# Reading a nanobody interface on a VapC45 PIN-like protein

A phenylalanine on a β-strand, with charged side chains for neighbours, marked the site that a 115-residue nanobody was modelled against. The target was a bacterial VapC45 PIN-like domain-containing protein.

Target sequence: MRFYFDENFPPSLPKGLYVFQNGRKSEDIEVFSTVEVFGRGAKDENIIPQIAQQHGTLITQDFNIHRTSKLNSLCQNNKIGIFFFRPPKGNNYQYWDLIRWAINQWKNITDISKNEAKNRPFSYIIKPKSQKPEKL

Starting nanobody: EVQLVESGGGLVQAGESLRLSCAASGSLSSYALIGWYRQPPGKQREGVAAIFGGGDKNYAESVKGRFAISKANAKNTVYLQMNSLRPEDTAVYYCKVFDGPDSYWGQGTQVTVSS

Backbone model:
Amino acid sequence: MRFYFDENFPPSLPKGLYVFQNGRKSEDIEVFSTVEVFGRGAKDENIIPQIAQQHGTLITQDFNIHRTSKLNSLCQNNKIGIFFFRPPKGNNYQYWDLIRWAINQWKNITDISKNEAKNRPFSYIIKPKSQKPEKL
Amino acid sequence: EVQLVESGGGLVQAGESLRLSCAASGSLSSYALIGWYRQPPGKQREGVAAIFGGGDKNYAESVKGRFAISKANAKNTVYLQMNSLRPEDTAVYYCKVFDGPDSYWGQGTQVTVSS
Repeated sequence: MRFYFDENFPPSLPKGLYVFQNGRKSEDIEVFSTVEVFGRGAKDENIIPQIAQQHGTLITQDFNIHRTSKLNSLCQNNKIGIFFFRPPKGNNYQYWDLIRWAINQWKNITDISKNEAKNRPFSYIIKPKSQKPEKL
Repeated sequence: EVQLVESGGGLVQAGESLRLSCAASGSLSSYALIGWYRQPPGKQREGVAAIFGGGDKNYAESVKGRFAISKANAKNTVYLQMNSLRPEDTAVYYCKVFDGPDSYWGQGTQVTVSS
């Protein structure tokens, strides 16, 4: 399974998760950043089909992907999997808050992605105080 | 740490082909990602083609069907075959390897496609 973190996460987060997953190679999980794989110049309309072609899952803080008719249709048509991290309103999480939050949710994210492998597209939202992702 | 040297760039006319090579100073067999990236004039660097550690390949939509990435592990070399070139393919082309925590980049080779 491949997971792609967008640029709104600390770059060290997907790198660290990649290294941690090397200690668990039997899980067959790879973690990338969108910037690392696709470059900073790549647009969402180009990234989403490429992630979908690899049966990958996007992890993002950009909820406009869900709200924007064009981008939402692109996600549905390409049958992508998405997790939306939604920070508290009016307050962005700091570096360590985002890392702690993503790590605490990591098993839920990977378990859901495995269970939803044949139910694409899927979209989940992760709120600051939720115990697990909620299906949208 | 691996060193990467790109070659094969140049000036060509639209519709022509080029083959880029990236010679690595060491083994290519253990990287999570090996890829070609390009920086068009006045734009940010973008992904063109990649090979993942499992051997599967990925292409930008703008180059699908025209470009092909390959590697020769015995030669420590990555290739990008670029067919049906267009003026919008004009860029500096870089090869990269990614080992999980770090990326290693070549110096780049210029490709210029005239109409």

Every structure and every effect on binding described here came from computation, not from experiment. Residues are numbered sequentially along each chain, without an antibody numbering scheme. Each design was built on the best one so far, called the current lead, which at first was the starting nanobody.

## 1. D56Y

Binder D56, in CDR2, formed a salt bridge with target R2. When it was changed to tyrosine, the nanobody was predicted to bind far worse, and the substitution was dropped.

The tyrosine ring lay against R2 but could not balance its charge, and binder N58 lost its hydrogen bond to target Q50. Contact with a neutral ring was probably a poor exchange for an ion pair.

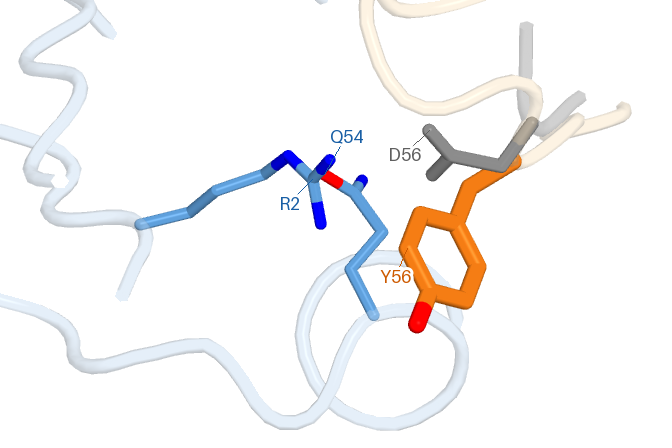
Close-up of D56Y with target R2 and Q54, showing the old side chain in gray, the new one in orange and target residues in blue. Throughout, dashed lines are the polar contacts of just the one model drawn; the text goes by what most predictions agree on, which may be fewer bonds.

## 2. N58V/D99S

Binder N58, in CDR2, hydrogen-bonded to target Q50 and rested against Q50 and Q54, while binder D99, in CDR3, only grazed target Y18. Together, the substitutions made the modelled binder stickier toward the target, and this design became the current lead.

V58 settled against target F38 and Q50, and S99 made no lasting contact. The backbone of binder Y59 gained a hydrogen bond to Q50, although framework backbone bonds to target F38 and G41 were lost. A nonpolar valine beside a phenylalanine is a plausible source of the gain, but neither substitution was tested alone.

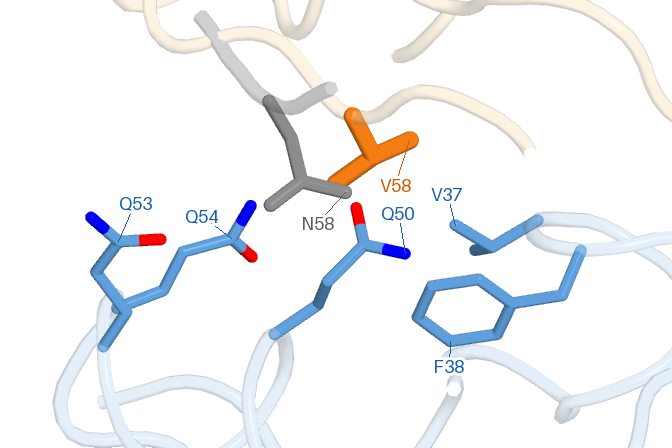
Close-up of N58V with target V37, F38, Q50, Q53 and Q54.

## 3. S103I

Binder S103, in CDR3, hydrogen-bonded to target E36. Carrying isoleucine there, the nanobody was predicted to be a far weaker binder than the current lead, so serine stayed.

Isoleucine has no hydroxyl to donate a hydrogen bond, and it scarcely reached E36. The salt bridge from binder K96 to E36 also disappeared, suggesting that serine and lysine had held the glutamate cooperatively.

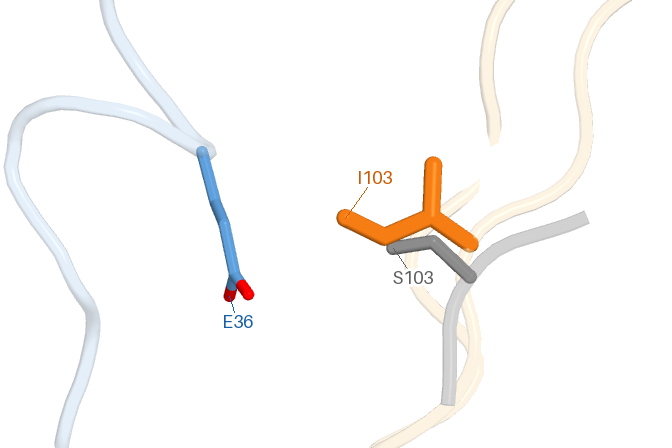
Close-up of S103I with target E36.

## 4. G100I

Binder G100, in CDR3, lightly brushed target Y18. With isoleucine in its place, computed binding was worse, and glycine was retained.

I100 did pack against Y18, but binder F98 shifted from Y18 to target K15. Binder A32 also lost target F32, and binder P101 lost K15. The added bulk seems to have won its contact at the expense of others, and the loop may also have needed glycine's backbone freedom.

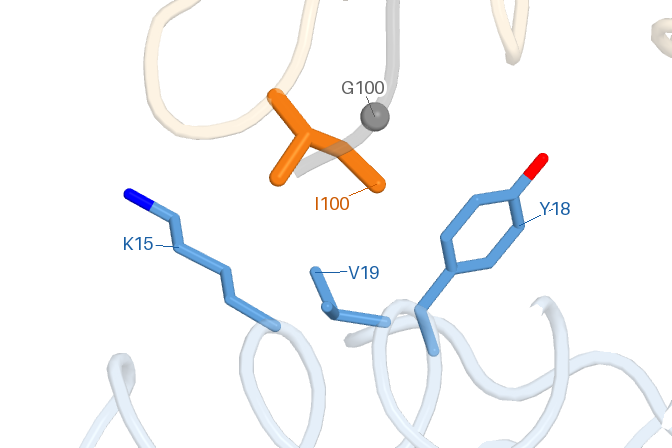
Close-up of G100I with target K15, Y18 and V19.

## 5. F52S

Binder F52, in CDR2, lay among target R2, Y4, F32, V37 and Q54. The design with serine there was predicted to bind far more loosely than the current lead and was set aside.

The variant could not be placed reliably on the target, so its contacts could not be read. A small polar side chain presumably left empty the space where the ring had joined strand and helix surfaces.

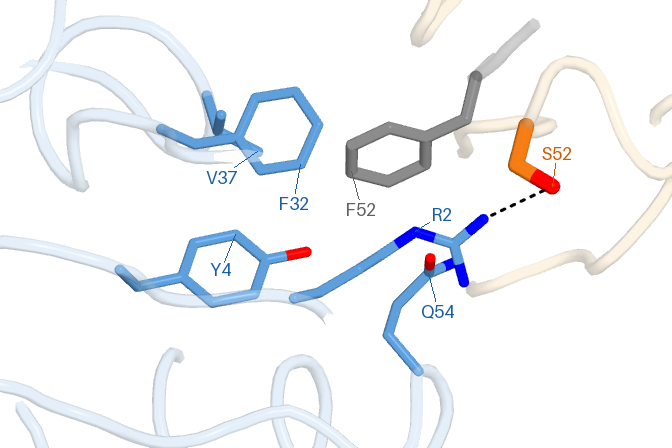
Close-up of F52S with target R2, Y4, F32, V37 and Q54.

## 6. P101E

Binder P101, in CDR3, leaned on target K15 and V19, both in a helix. For the P101E variant, predicted affinity held about steady, and the current lead was unchanged.

Glutamate kept the V19 contact but formed no salt bridge with K15, while binder F98 exchanged target Y18 for K15. The proline ring was apparently dispensable, and bringing an acid near a lysine did not ensure that they paired.

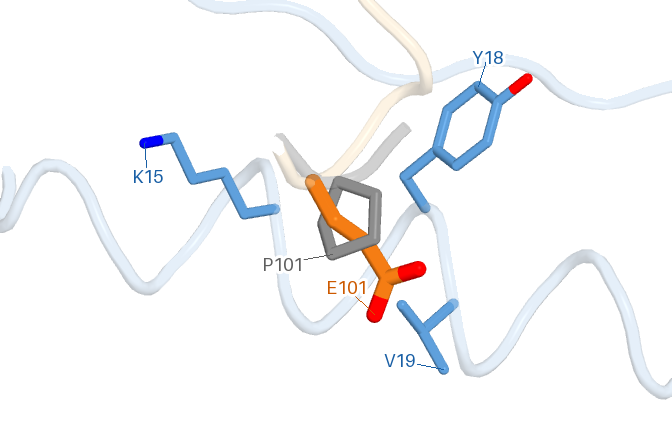
Close-up of P101E with target K15, Y18 and V19.

## 7. L33R

Binder L33, in CDR1, sat against target E36 and V37. When arginine replaced it, the nanobody was expected to bind far worse, and the substitution was discarded.

No dependable binding arrangement emerged. Although E36 might seem an inviting partner for arginine, the leucine had also covered nonpolar V37. Burying a long, charged side chain there probably cost more than any attraction could repay.

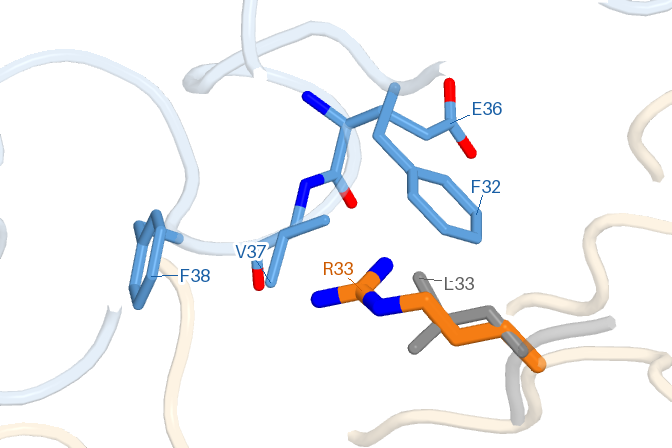
Close-up of L33R, with the variant laid onto the earlier design's pose, beside target F32, E36, V37 and F38.

## 8. D56S

This design replaced binder D56, the salt-bridge partner of target R2, with serine. Under this substitution, modelled binding was worse, so aspartate remained.

Serine hydrogen-bonded to target R2 and Q54, which may explain why the penalty was milder than with tyrosine, though that was tested on an earlier lead. Both neutral replacements fell short, pointing to the negative charge as the useful feature.

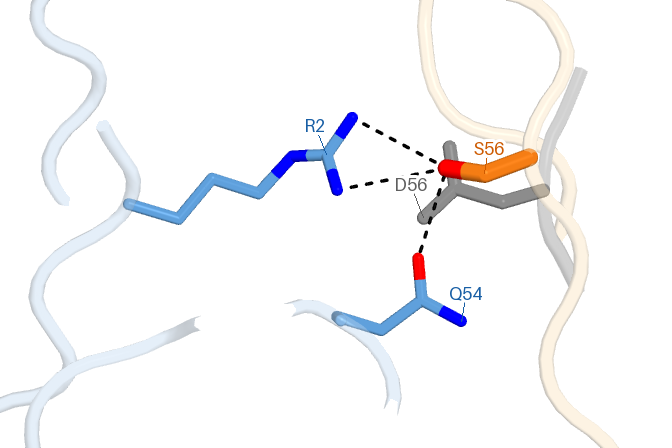
Close-up of D56S with target R2 and Q54.

## 9. V58D

Binder V58 touched target F38 and Q50. Changing it to aspartate left the binder far less sticky in the prediction, and valine was kept.

The nanobody adopted a different pose, in which D58 met target V35 and formed a salt bridge with target R40. A carboxylate was probably unwelcome beside F38, where it would have to shed water. The new salt bridge belonged to a rearranged interface, so it could not be counted as an addition to the old one.

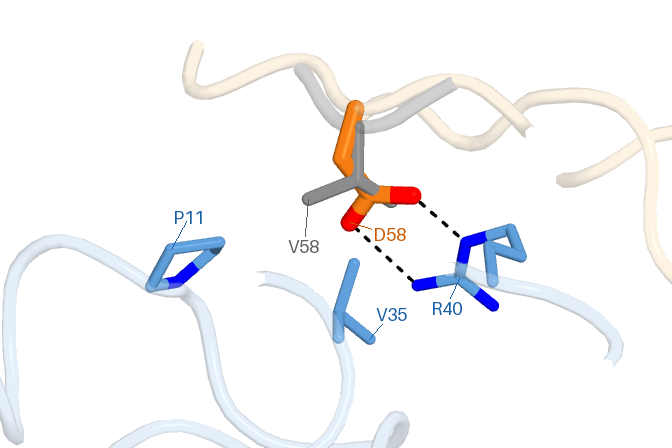
Close-up of V58D, with the old binder laid onto the new pose, beside target P11, V35 and R40.

## 10. G53R

Binder G53, in CDR2, had no consistent contact with the target. Carrying arginine there, the nanobody was predicted to be a stronger binder, and it became the current lead.

R53 formed a salt bridge with target E30. Binder D56 also gained contact with target Q54, and the backbone of binder Y59 hydrogen-bonded to target N46. Unlike the arginine at position 33, this one reached an acid without replacing a packing side chain, which likely explains the difference.

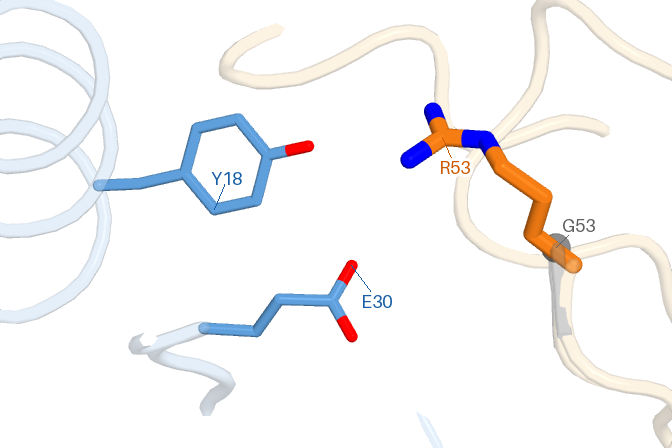
Close-up of G53R with target Y18 and E30.

## 11. A32V

Binder A32, in CDR1, nestled against target Y18 and F32. With valine substituted, predicted binding was worse, and alanine stayed.

Valine kept F32 but lost Y18, and binder F52 lost contact with target Y4. The branched side chain may have been too wide for a space that suited a methyl group.

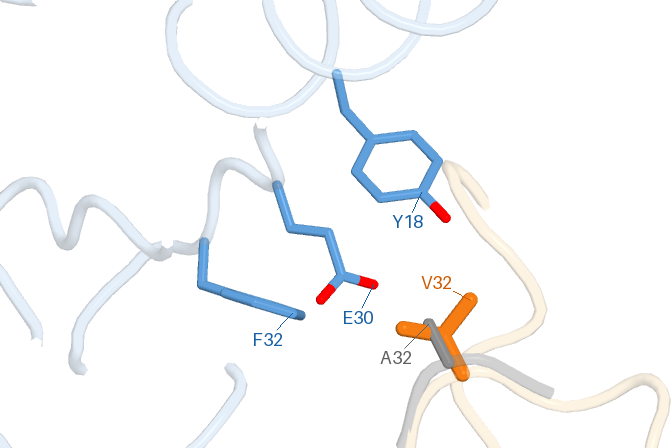
Close-up of A32V with target Y18, E30 and F32.

## 12. L33F

In the current lead, binder L33 touched only target V37. For the L33F variant, computed affinity improved, and this design took over as the current lead.

The ring spanned target F32, E36 and V37, and binder D56 gained a hydrogen bond to target Q54. A broader nonpolar side chain probably covered this patch more fully, without the charge that arginine had brought. Binder F52 lost target Y4 here too, so that loss alone was unlikely to explain the A32V result.

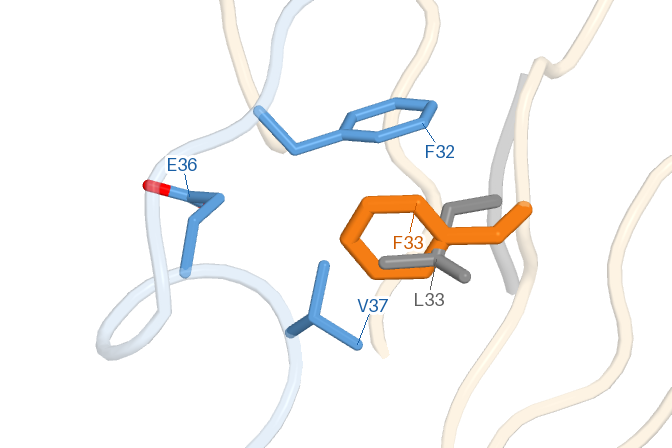
Close-up of L33F with target F32, E36 and V37.

## 13. F33M/Y59S

Binder F33 covered target F32, E36 and V37, while binder Y59, in CDR2, hydrogen-bonded through its backbone to target N46 and Q50. The double substitution was predicted to bind more loosely than the current lead and was not carried forward.

M33 reached only V37, and S59 just skimmed target Q50 and Q53. The hydrogen bond between binder D56 and target Q54 was lost as well. Reduced packing at position 33 and lost backbone bonds at 59 could each have contributed, and this design could not separate them.

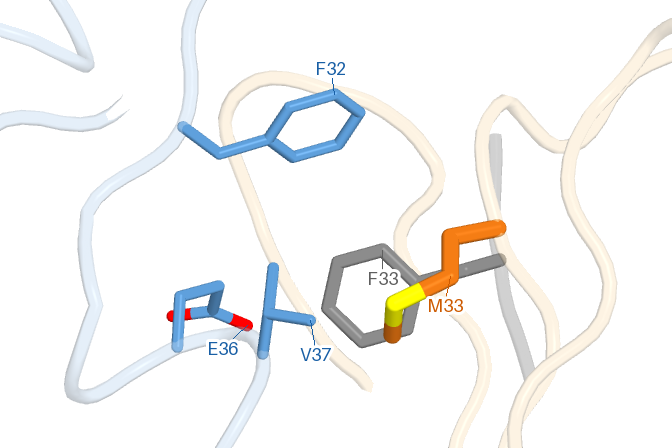
Close-up of F33M with target F32, E36 and V37.

## 14. F52I

Binder F52 now contacted target R2, F32, V37 and Q54. When isoleucine took its place, the nanobody was predicted to bind far worse, so phenylalanine was retained.

I52 kept R2 and F32 but no longer reached V37 or Q54, and binder Y37 lost its hydrogen bond to the backbone of target V37. Taken with F52S, this suggested that the position needed the size and flat shape of the ring as well as its nonpolar character.

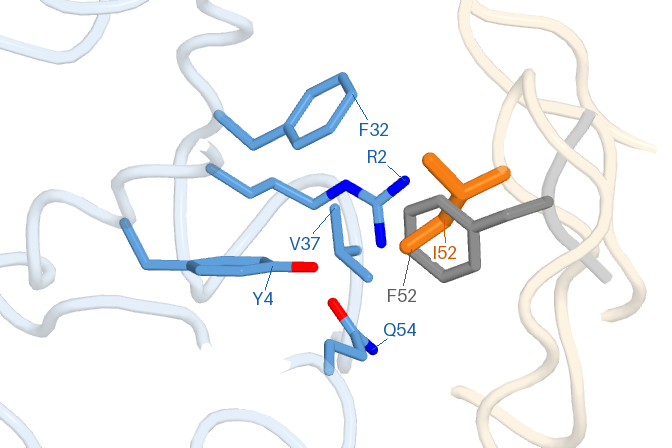
Close-up of F52I with target R2, Y4, F32, V37 and Q54.

## 15. Y59Q

Binder Y59 held target N46 and Q50 through backbone hydrogen bonds. Glutamine left the modelled binder about as sticky as before, and the current lead stood.

Q59 kept the bond to Q50, though the N46 bond and the contact between binder F52 and target Q54 were lost. A position working through its backbone can plausibly accept another side chain, although F33M/Y59S left open whether one as small as serine would do.

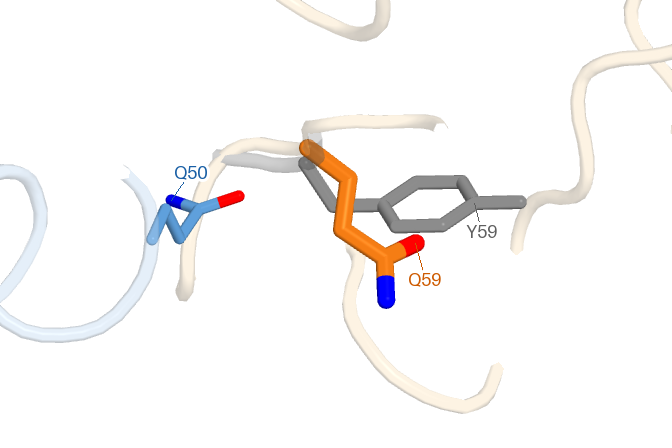
Close-up of Y59Q with target Q50.

## The final design and what the target wants

The best design overall was design 12, which carried L33F/G53R/N58V/D99S. It was predicted to bind far better than the starting nanobody, with a confidently modelled interface.

Final nanobody: EVQLVESGGGLVQAGESLRLSCAASGSLSSYAFIGWYRQPPGKQREGVAAIFRGGDKVYAESVKGRFAISKANAKNTVYLQMNSLRPEDTAVYYCKVFSGPDSYWGQGTQVTVSS

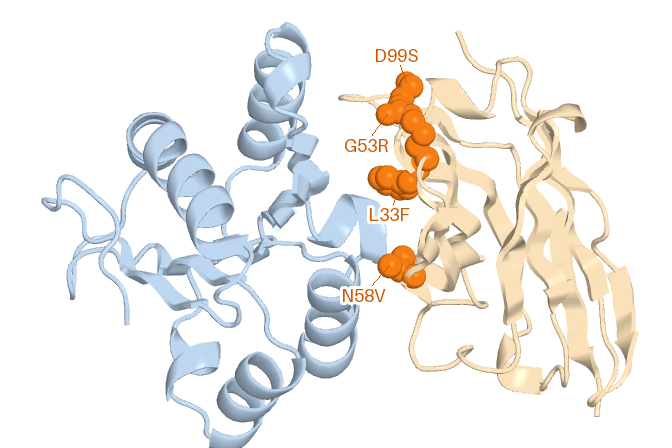
The whole final complex, with the target in pale blue, the binder in pale orange and the side chains that differ from the start as orange spheres.

The predictions favored an aromatic centre, with phenylalanines at binder positions 33 and 52 covering target F32 and V37. Beside it, valine at binder position 58 suited target F38, although its benefit was seen only together with D99S.

Around that centre, they favored matched polar partners: an acid at binder 56 for target R2, arginine at binder 53 for target E30, and binder K96 with a small hydrogen-bond donor at 103 for target E36. Binder positions 32 and 100 did better left small, while 59 accepted glutamine and 101 accepted glutamate with little predicted change.

The predictions argued against shrinking the ring at binder 52, neutralizing 56, replacing the hydroxyl at 103 with nonpolar bulk, or putting charge into the packing positions 33 and 58, even with an opposite charge nearby on the target.